Interviewer: How does a minibinder hold on to a surface that mixes aromatic rings, lysines and exposed loop backbone? That is the problem at this site on a YdhG-like domain-containing protein.

The target is: MNVEFKTVEAYIASFPIEVQPILLQVRKTILQHAHEATEGIAYGMPAYKLKGKPLVYFGGFQKHIGFYATPTGHSKFEAELASYKQGKGSVQFPLKHPIPYELIGKIVDFRVSETLEKFK

The starting binder is: MRKLTDEEIIEIGKEQVEDIDDPNDAFPAFMIILEDRGVDKNDPVVREIERRARENGISPAKAFWDWIKSQ

The predicted pose of the binder on its target:
């Protein structure tokens, strides 16, 4: 039976106990940098919207964290993300290495600024 | 921001499957880009992916992957 998660808390609780602190810290980092964003689940993973627009998303995978900040969020930080496996709107952070929470926070800050720019 | 054509949506999909080697990573990236560009969840391309997933008994990510690879 496929499990659909209604909350980010339930989503994180479904992971191995050793992975949960990592996911909690990603969540905390996003919320600290985007405290006006709404939190939910989309595409089976934690999702954040600001002013009704997509902001960032993250998900746990077997060996990595997937982080999604739309194409401009990734292209803006191309140099900082260069060592990670990535697509045009996604990046993989391996679980066996330290997760770059500070960089995640910077990307979220940029996405917040970019999203608010549309409403000036 | 102008509405994306079906051809443009398919091209976005092709970019994701070229850059990412796992359907489970590529499909969310694709859907997030579409949402950011204002693509309606009722768009024919999105509905086709869902139809293929349902009819073939596979995940939407696998359906997306197989369909885009065939385009």

Designer: Its second helix lays P28, A29, M31 and I32 against a target patch formed by Y43, M45, Y57 and Y68. Binder E15, D21 and E35 form salt bridges with target K88, K85 and K49, respectively. Every structure and change in binding here is computed, not measured. Each step is compared with the baseline, the best design so far, and all swaps are in the binder.

Interviewer: Give a verdict on E15K/Q16E: tighter, looser, or the same binding?

Designer: Looser, by prediction. In the first helix, E16 gains hydrogen bonds to the backbone of target K88 and G89, but K15 gives up the salt bridge to K88. Placing a positive charge near that lysine may outweigh the new bonds. The starting design remains the baseline.

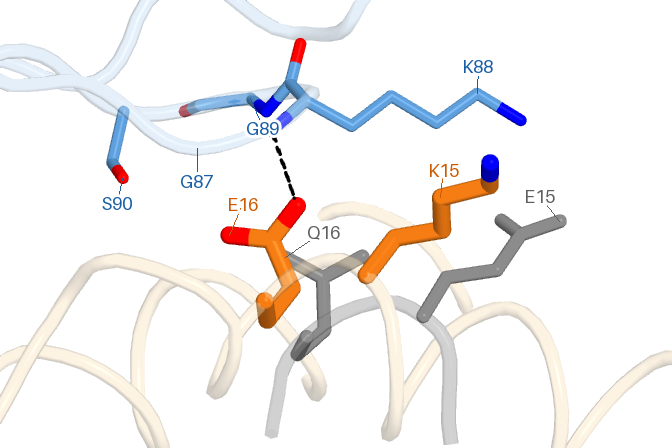
E15K/Q16E near target G87, K88, G89 and S90, with old side chains gray, new ones orange and target residues blue. The close-ups each come from a single predicted structure, whose polar contacts are dashed; the text follows the consensus of the predictions, so the two can differ.

Interviewer: Does D19L/M31I weaken or strengthen binding?

Designer: It is predicted to weaken it. In the baseline, D19 only grazes the target's Q86 to K88 loop, and M31 rests on target Y43. The variant cannot be placed reliably, so its contacts offer no explanation.

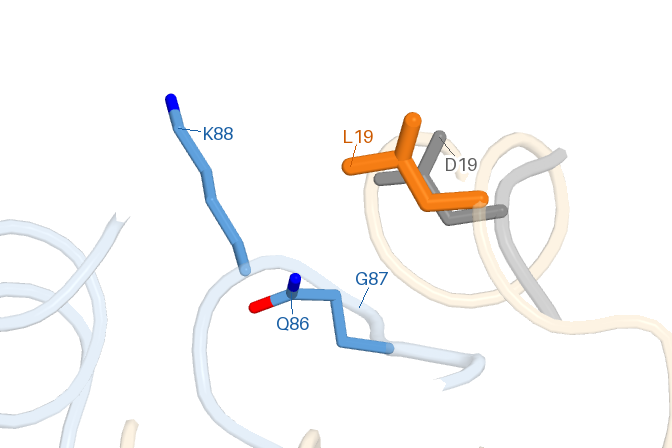
D19L beside target Q86, G87 and K88.

Interviewer: Gain, loss or no change from D19T/D25T?

Designer: Essentially no predicted change. T19 stays as marginal as the aspartate. T25 keeps the hydrogen bond to target H64 and trades F61 for Q92 and a backbone hydrogen bond to Y68, while binder E15 stops packing against target K88. These exchanges may cancel, and neither swap is kept.

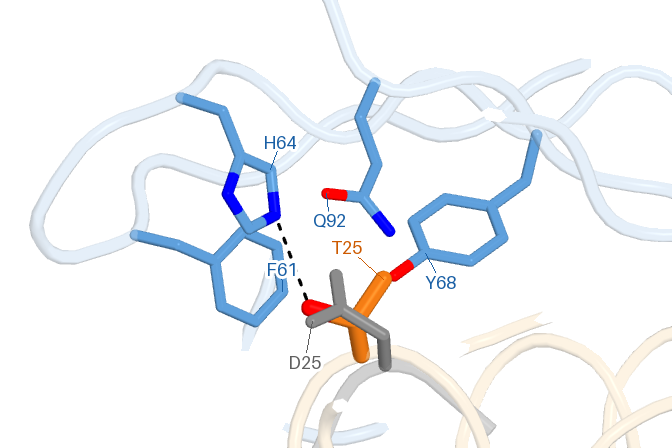
D25T among target F61, H64, Y68 and Q92.

Interviewer: Tighter, looser or the same with D19L/D36L?

Designer: Tighter in the model, and this becomes the baseline. Where D36 meets only target T70, L36 lies against P54, Y57, Y68 and A69. L19 settles on target K85 and Q86, its backbone hydrogen bonding to Q92. The binder shifts, and its E15 loses the salt bridge. Leucine plausibly suits the largely nonpolar patch around position 36, where a carboxylate would be costly to bury, though either swap may contribute.

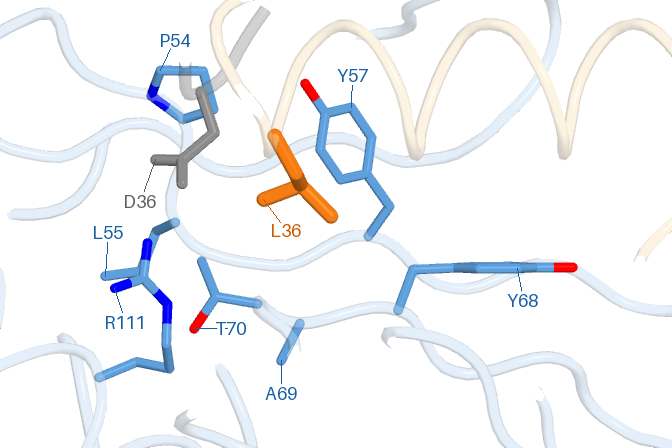
D36L with target P54, Y57, Y68, A69 and T70.

Interviewer: Does E18R/I33Q strengthen binding or weaken it?

Designer: Neither; predicted binding is about steady. R18 just brushes target K85. Q33 leaves target Y68 for a hydrogen bond to the G89 backbone, while binder Q16 loses its bond to target S90. It looks like an even trade, and the baseline stands.

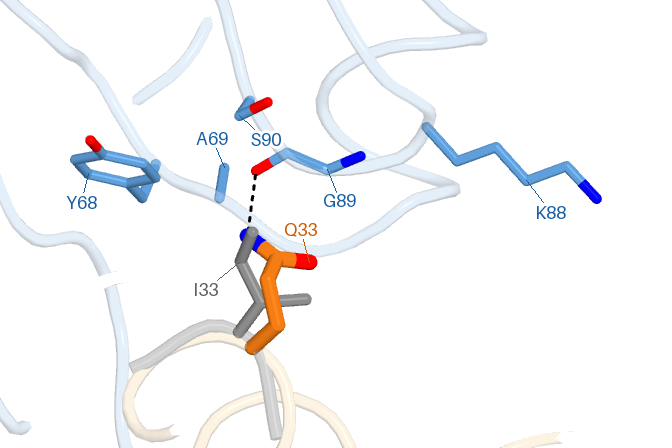
I33Q near target Y68, G89 and S90.

Interviewer: Is Q16T/M31Y a gain, a loss or no change?

Designer: A large predicted loss. The shorter T16 no longer bonds to target S90. Y31 sits on target Y43 as methionine does, and binder E35 even gains contact with that ring. The missing bond or the stiffer side chain at 31 may matter, but the contacts hardly explain so big a drop.

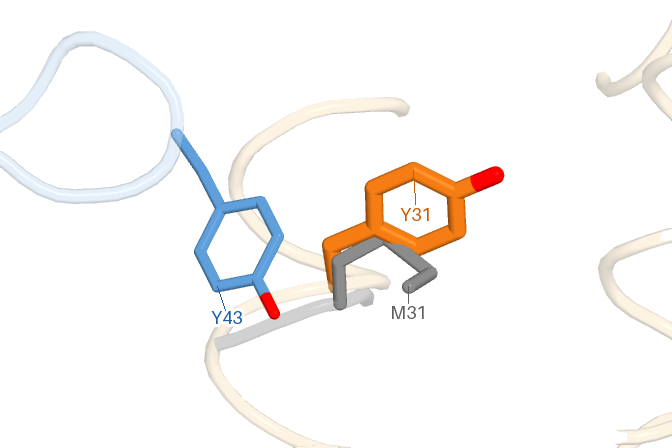
M31Y beside target Y43.

Interviewer: Your verdict on D25E/L36I: tighter, looser or the same?

Designer: Much looser, as computed. E25 adds a hydrogen bond to target H64, but I36 touches only T70, giving up leucine's contacts with P54, Y57, Y68 and A69. Isoleucine is just as greasy but branches next to the backbone, which suggests that shape matters here as well as hydrophobicity.

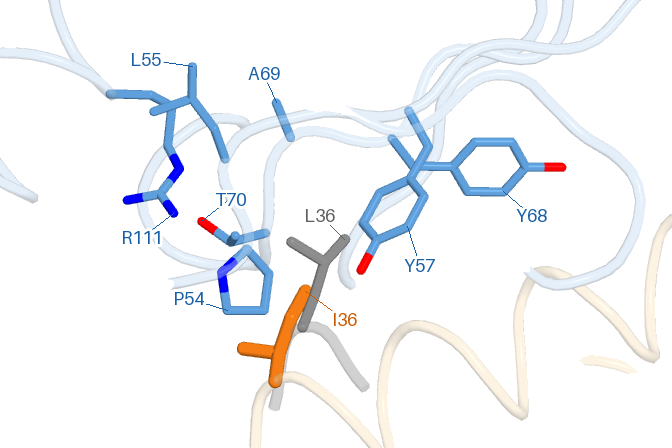
L36I with target P54, Y57, Y68, A69 and T70.

Interviewer: Would E15N/I33W weaken or strengthen binding?

Designer: Weaken it, the prediction says. N15 touches target K88 without glutamate's hydrogen bond to its backbone, and W33 lies on target P71 and K88 instead of Y68. The binder shifts, taking its Q16 off target S90 and its L19 off K85 and Q86. The bulky indole may be hard to fit in the old arrangement.

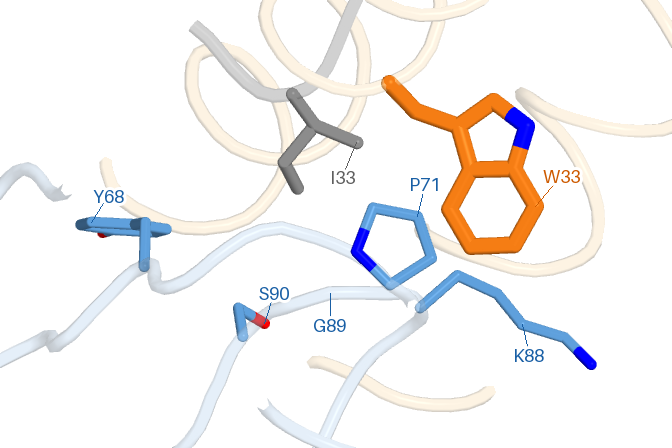
I33W near target Y68, P71 and K88.

Interviewer: Gain, loss or no change from Q16E/E18R?

Designer: A predicted gain, and both swaps join the baseline. E16 keeps the hydrogen bond to target S90, and R18 bonds to the backbone of target Q86, where E18 has no lasting contact. A carboxylate is a good acceptor for a hydroxyl, and arginine is a long-reaching donor. Each swap appears earlier with another partner and no gain, so context seems to count.

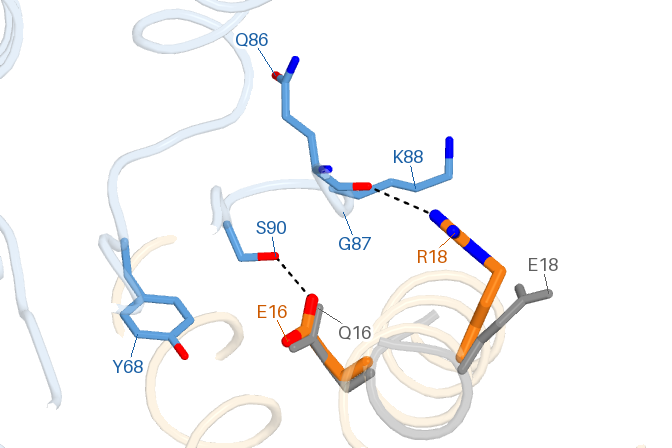
Q16E/E18R along target Q86, G87, K88 and S90.

Interviewer: Is binding tighter, looser or the same after E15W/D25M?

Designer: Far looser in the prediction. M25 spreads from target F61 onto H64, G66, Y68, V91 and Q92, while W15 keeps K88 but leaves G87. The binder moves, breaking the bonds from its E16 to target S90 and its R18 to target Q86. More packing in one place apparently cannot repay that disruption.

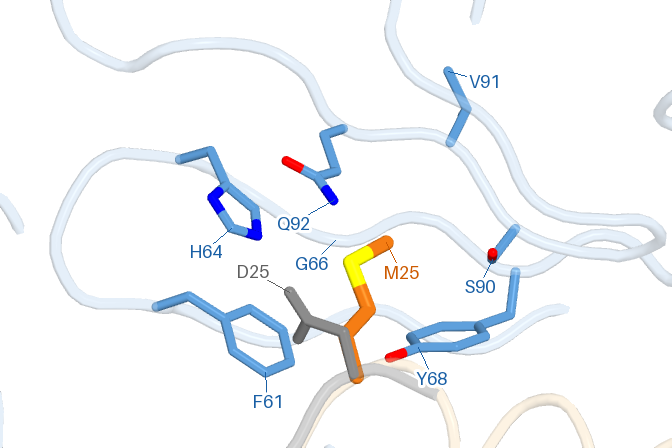
D25M near target F61, H64, Y68 and Q92, with the old binder laid onto the new pose.

Interviewer: Does E35Q/R37S weaken or strengthen the interaction?

Designer: It weakens it in the model. Q35 preserves glutamate's contact with target Y43 and its hydrogen bond to Y57, but S37 scarcely reaches target P71, which arginine leans on. The cost could be that lost reach or the missing charge at 35.

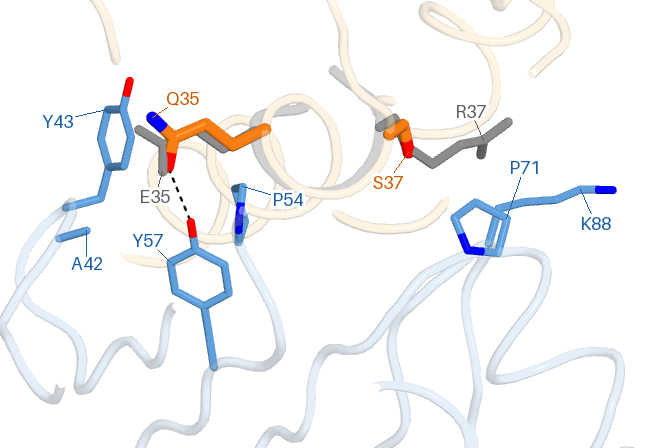
E35Q/R37S with target Y43, Y57 and P71.

Interviewer: And L19N/L36D: gain, loss or no change?

Designer: A large computed loss. N19 only skims target K85 and Q86 and loses Q92, while D36 all but lets go of the patch around target Y57 and Y68. The binder shifts, and its E15 regains the salt bridge to target K88, which seems a poor substitute for the leucines' packing.

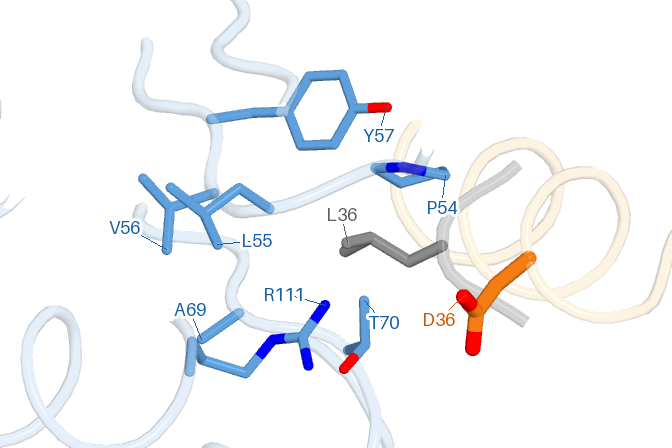
L36D with target P54, L55, Y57, A69 and T70.

Interviewer: Give a verdict on D25L/P28N: tighter, looser or the same?

Designer: Tighter, by prediction, and both carry forward. L25 stays on target F61, offering the ring a nonpolar partner in place of a charge. N28 keeps proline's contact with target Y43 and adds a hydrogen bond to its backbone, which proline cannot donate. Either change, or both, could be responsible.

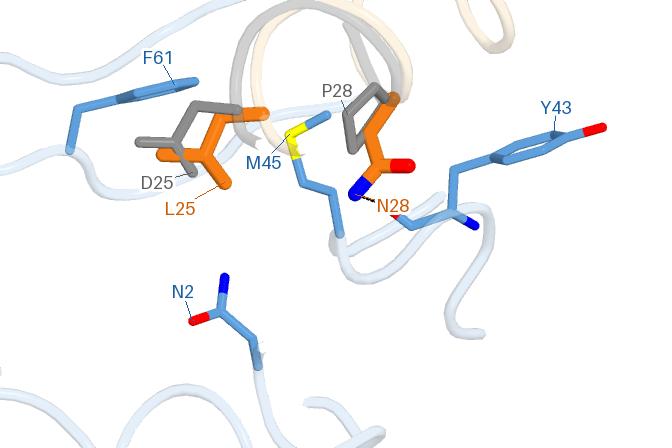
D25L/P28N near target Y43, M45 and F61.

Interviewer: Does N28V/M31V strengthen or weaken binding?

Designer: It is expected to weaken it sharply. V28 touches target M45 in place of Y43, and its side chain cannot make asparagine's hydrogen bond. V31 still meets Y43, though perhaps less snugly. Valine is also a modest helix former, which could add to the cost.

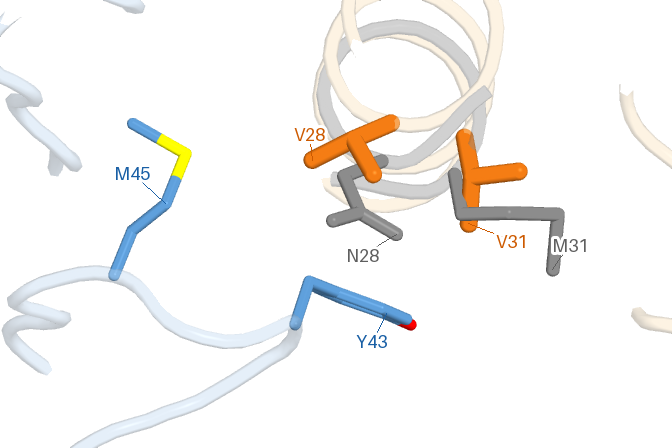
N28V/M31V beside target Y43 and M45.

Interviewer: Does E16N/L19T bring a gain, a loss or no change?

Designer: A large predicted loss. In the baseline, E16 bonds to target S90 and L19 lies against target Q86 and Q92. Shorter polar side chains might fail to do the same, but the variant's placement is too uncertain to tell.

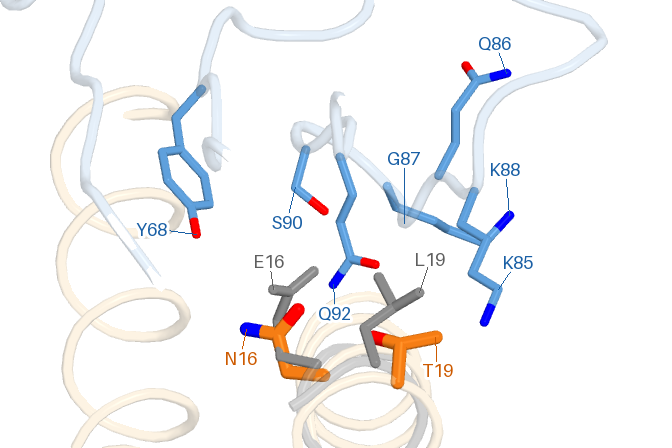
E16N/L19T near target Q86, S90 and Q92, with the variant laid onto the earlier design's pose.

Interviewer: Tighter, looser or the same for I33L/L36D?

Designer: Looser, as modelled. L33 moves from target Y68 and G89 to P71 and K88, and D36 makes only glancing contact with T70 and P71. The binder shifts, and its E16 and R18 lose their bonds to target S90 and Q86. This again suggests that L36 helps seat the whole interface.

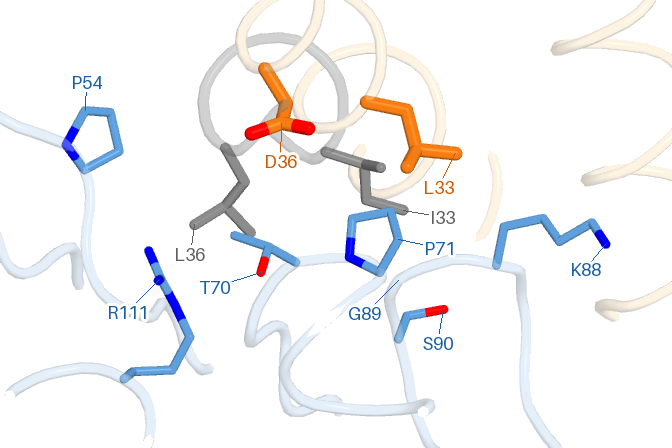
I33L/L36D with target P54, T70, P71, K88 and G89.

Interviewer: Is binding weakened or strengthened by E11W/M31H?

Designer: Weakened, in the prediction. W11 lies against target K88 just as glutamate does, and H31 stays on target Y43, so the contacts don't explain it. Removing an acid near a lysine, or a flexible side chain beside a ring, could each play a part.

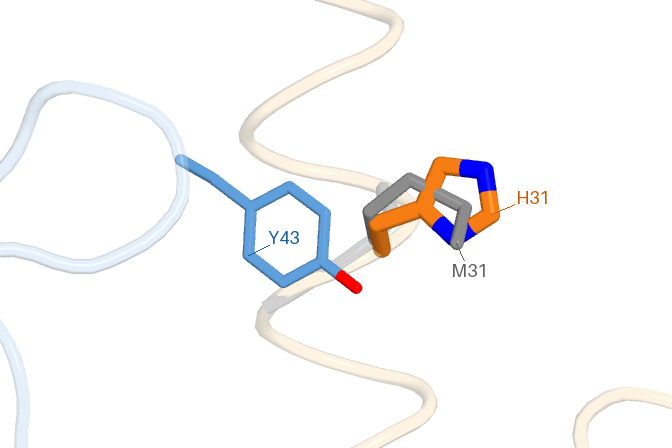
M31H beside target Y43.

Interviewer: Gain, loss or no change from I12V/L36P?

Designer: A large loss is predicted. V12 gives up only a faint touch on target K88, but P36 loses all of leucine's contacts, and neighbouring binder R37 comes off target P71. Proline lacks leucine's reach and the backbone NH that a helix uses, making it the likelier cause.

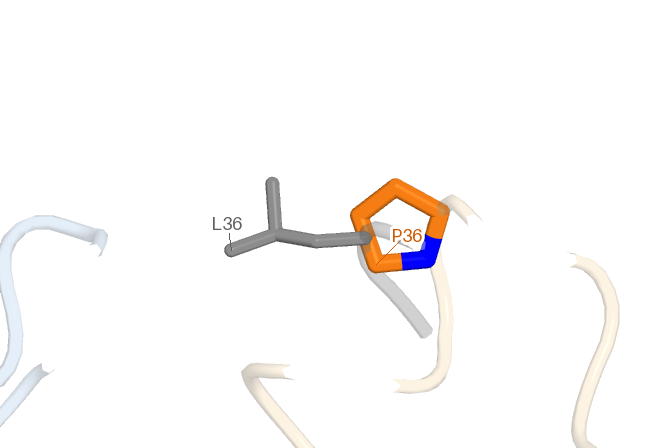
L36P, with the old binder laid onto the new pose and no target residue close enough to be drawn.

Interviewer: Which design comes out best overall?

Designer: The one carrying D19L/D36L, Q16E/E18R and D25L/P28N. Its predicted binding is far better than the starting design's, and its interface is modelled with confidence.

Its sequence is: MRKLTDEEIIEIGKEEVRLIDDPNLAFNAFMIILELRGVDKNDPVVREIERRARENGISPAKAFWDWIKSQ

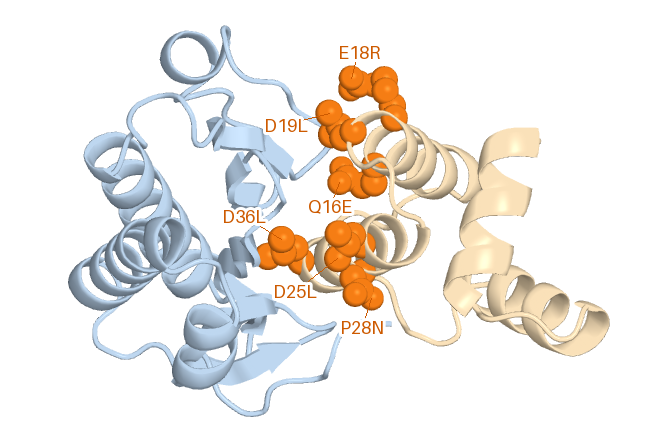
The final complex, with the target pale blue, the binder pale orange and side chains that differ from the start as orange spheres.

Interviewer: So what does this target want from a binder?

Designer: The predictions favor a well-fitted nonpolar face on the second helix. The clearest case is leucine at 36, against target P54, Y57, Y68, A69 and T70. Binder A29, M31, I32 and I33 cover the target's tyrosines, and binder I20 and L25 meet target F61. From the first helix, L19 rests on target Q86 and Q92.

Around that core, they favor polar side chains placed to make hydrogen bonds: binder E16 to target S90, R18 to the Q86 backbone, N28 to the Y43 backbone and E35 to Y57.

They disfavor designs with aspartate, isoleucine or proline at 36, a short polar residue in place of L19, or any of the tested replacements for M31. Since the swaps come in pairs, each of these preferences is an inference. They also suggest judging a new contact by what it displaces, because extra packing or a restored salt bridge can accompany weaker predicted binding when other parts of the interface let go.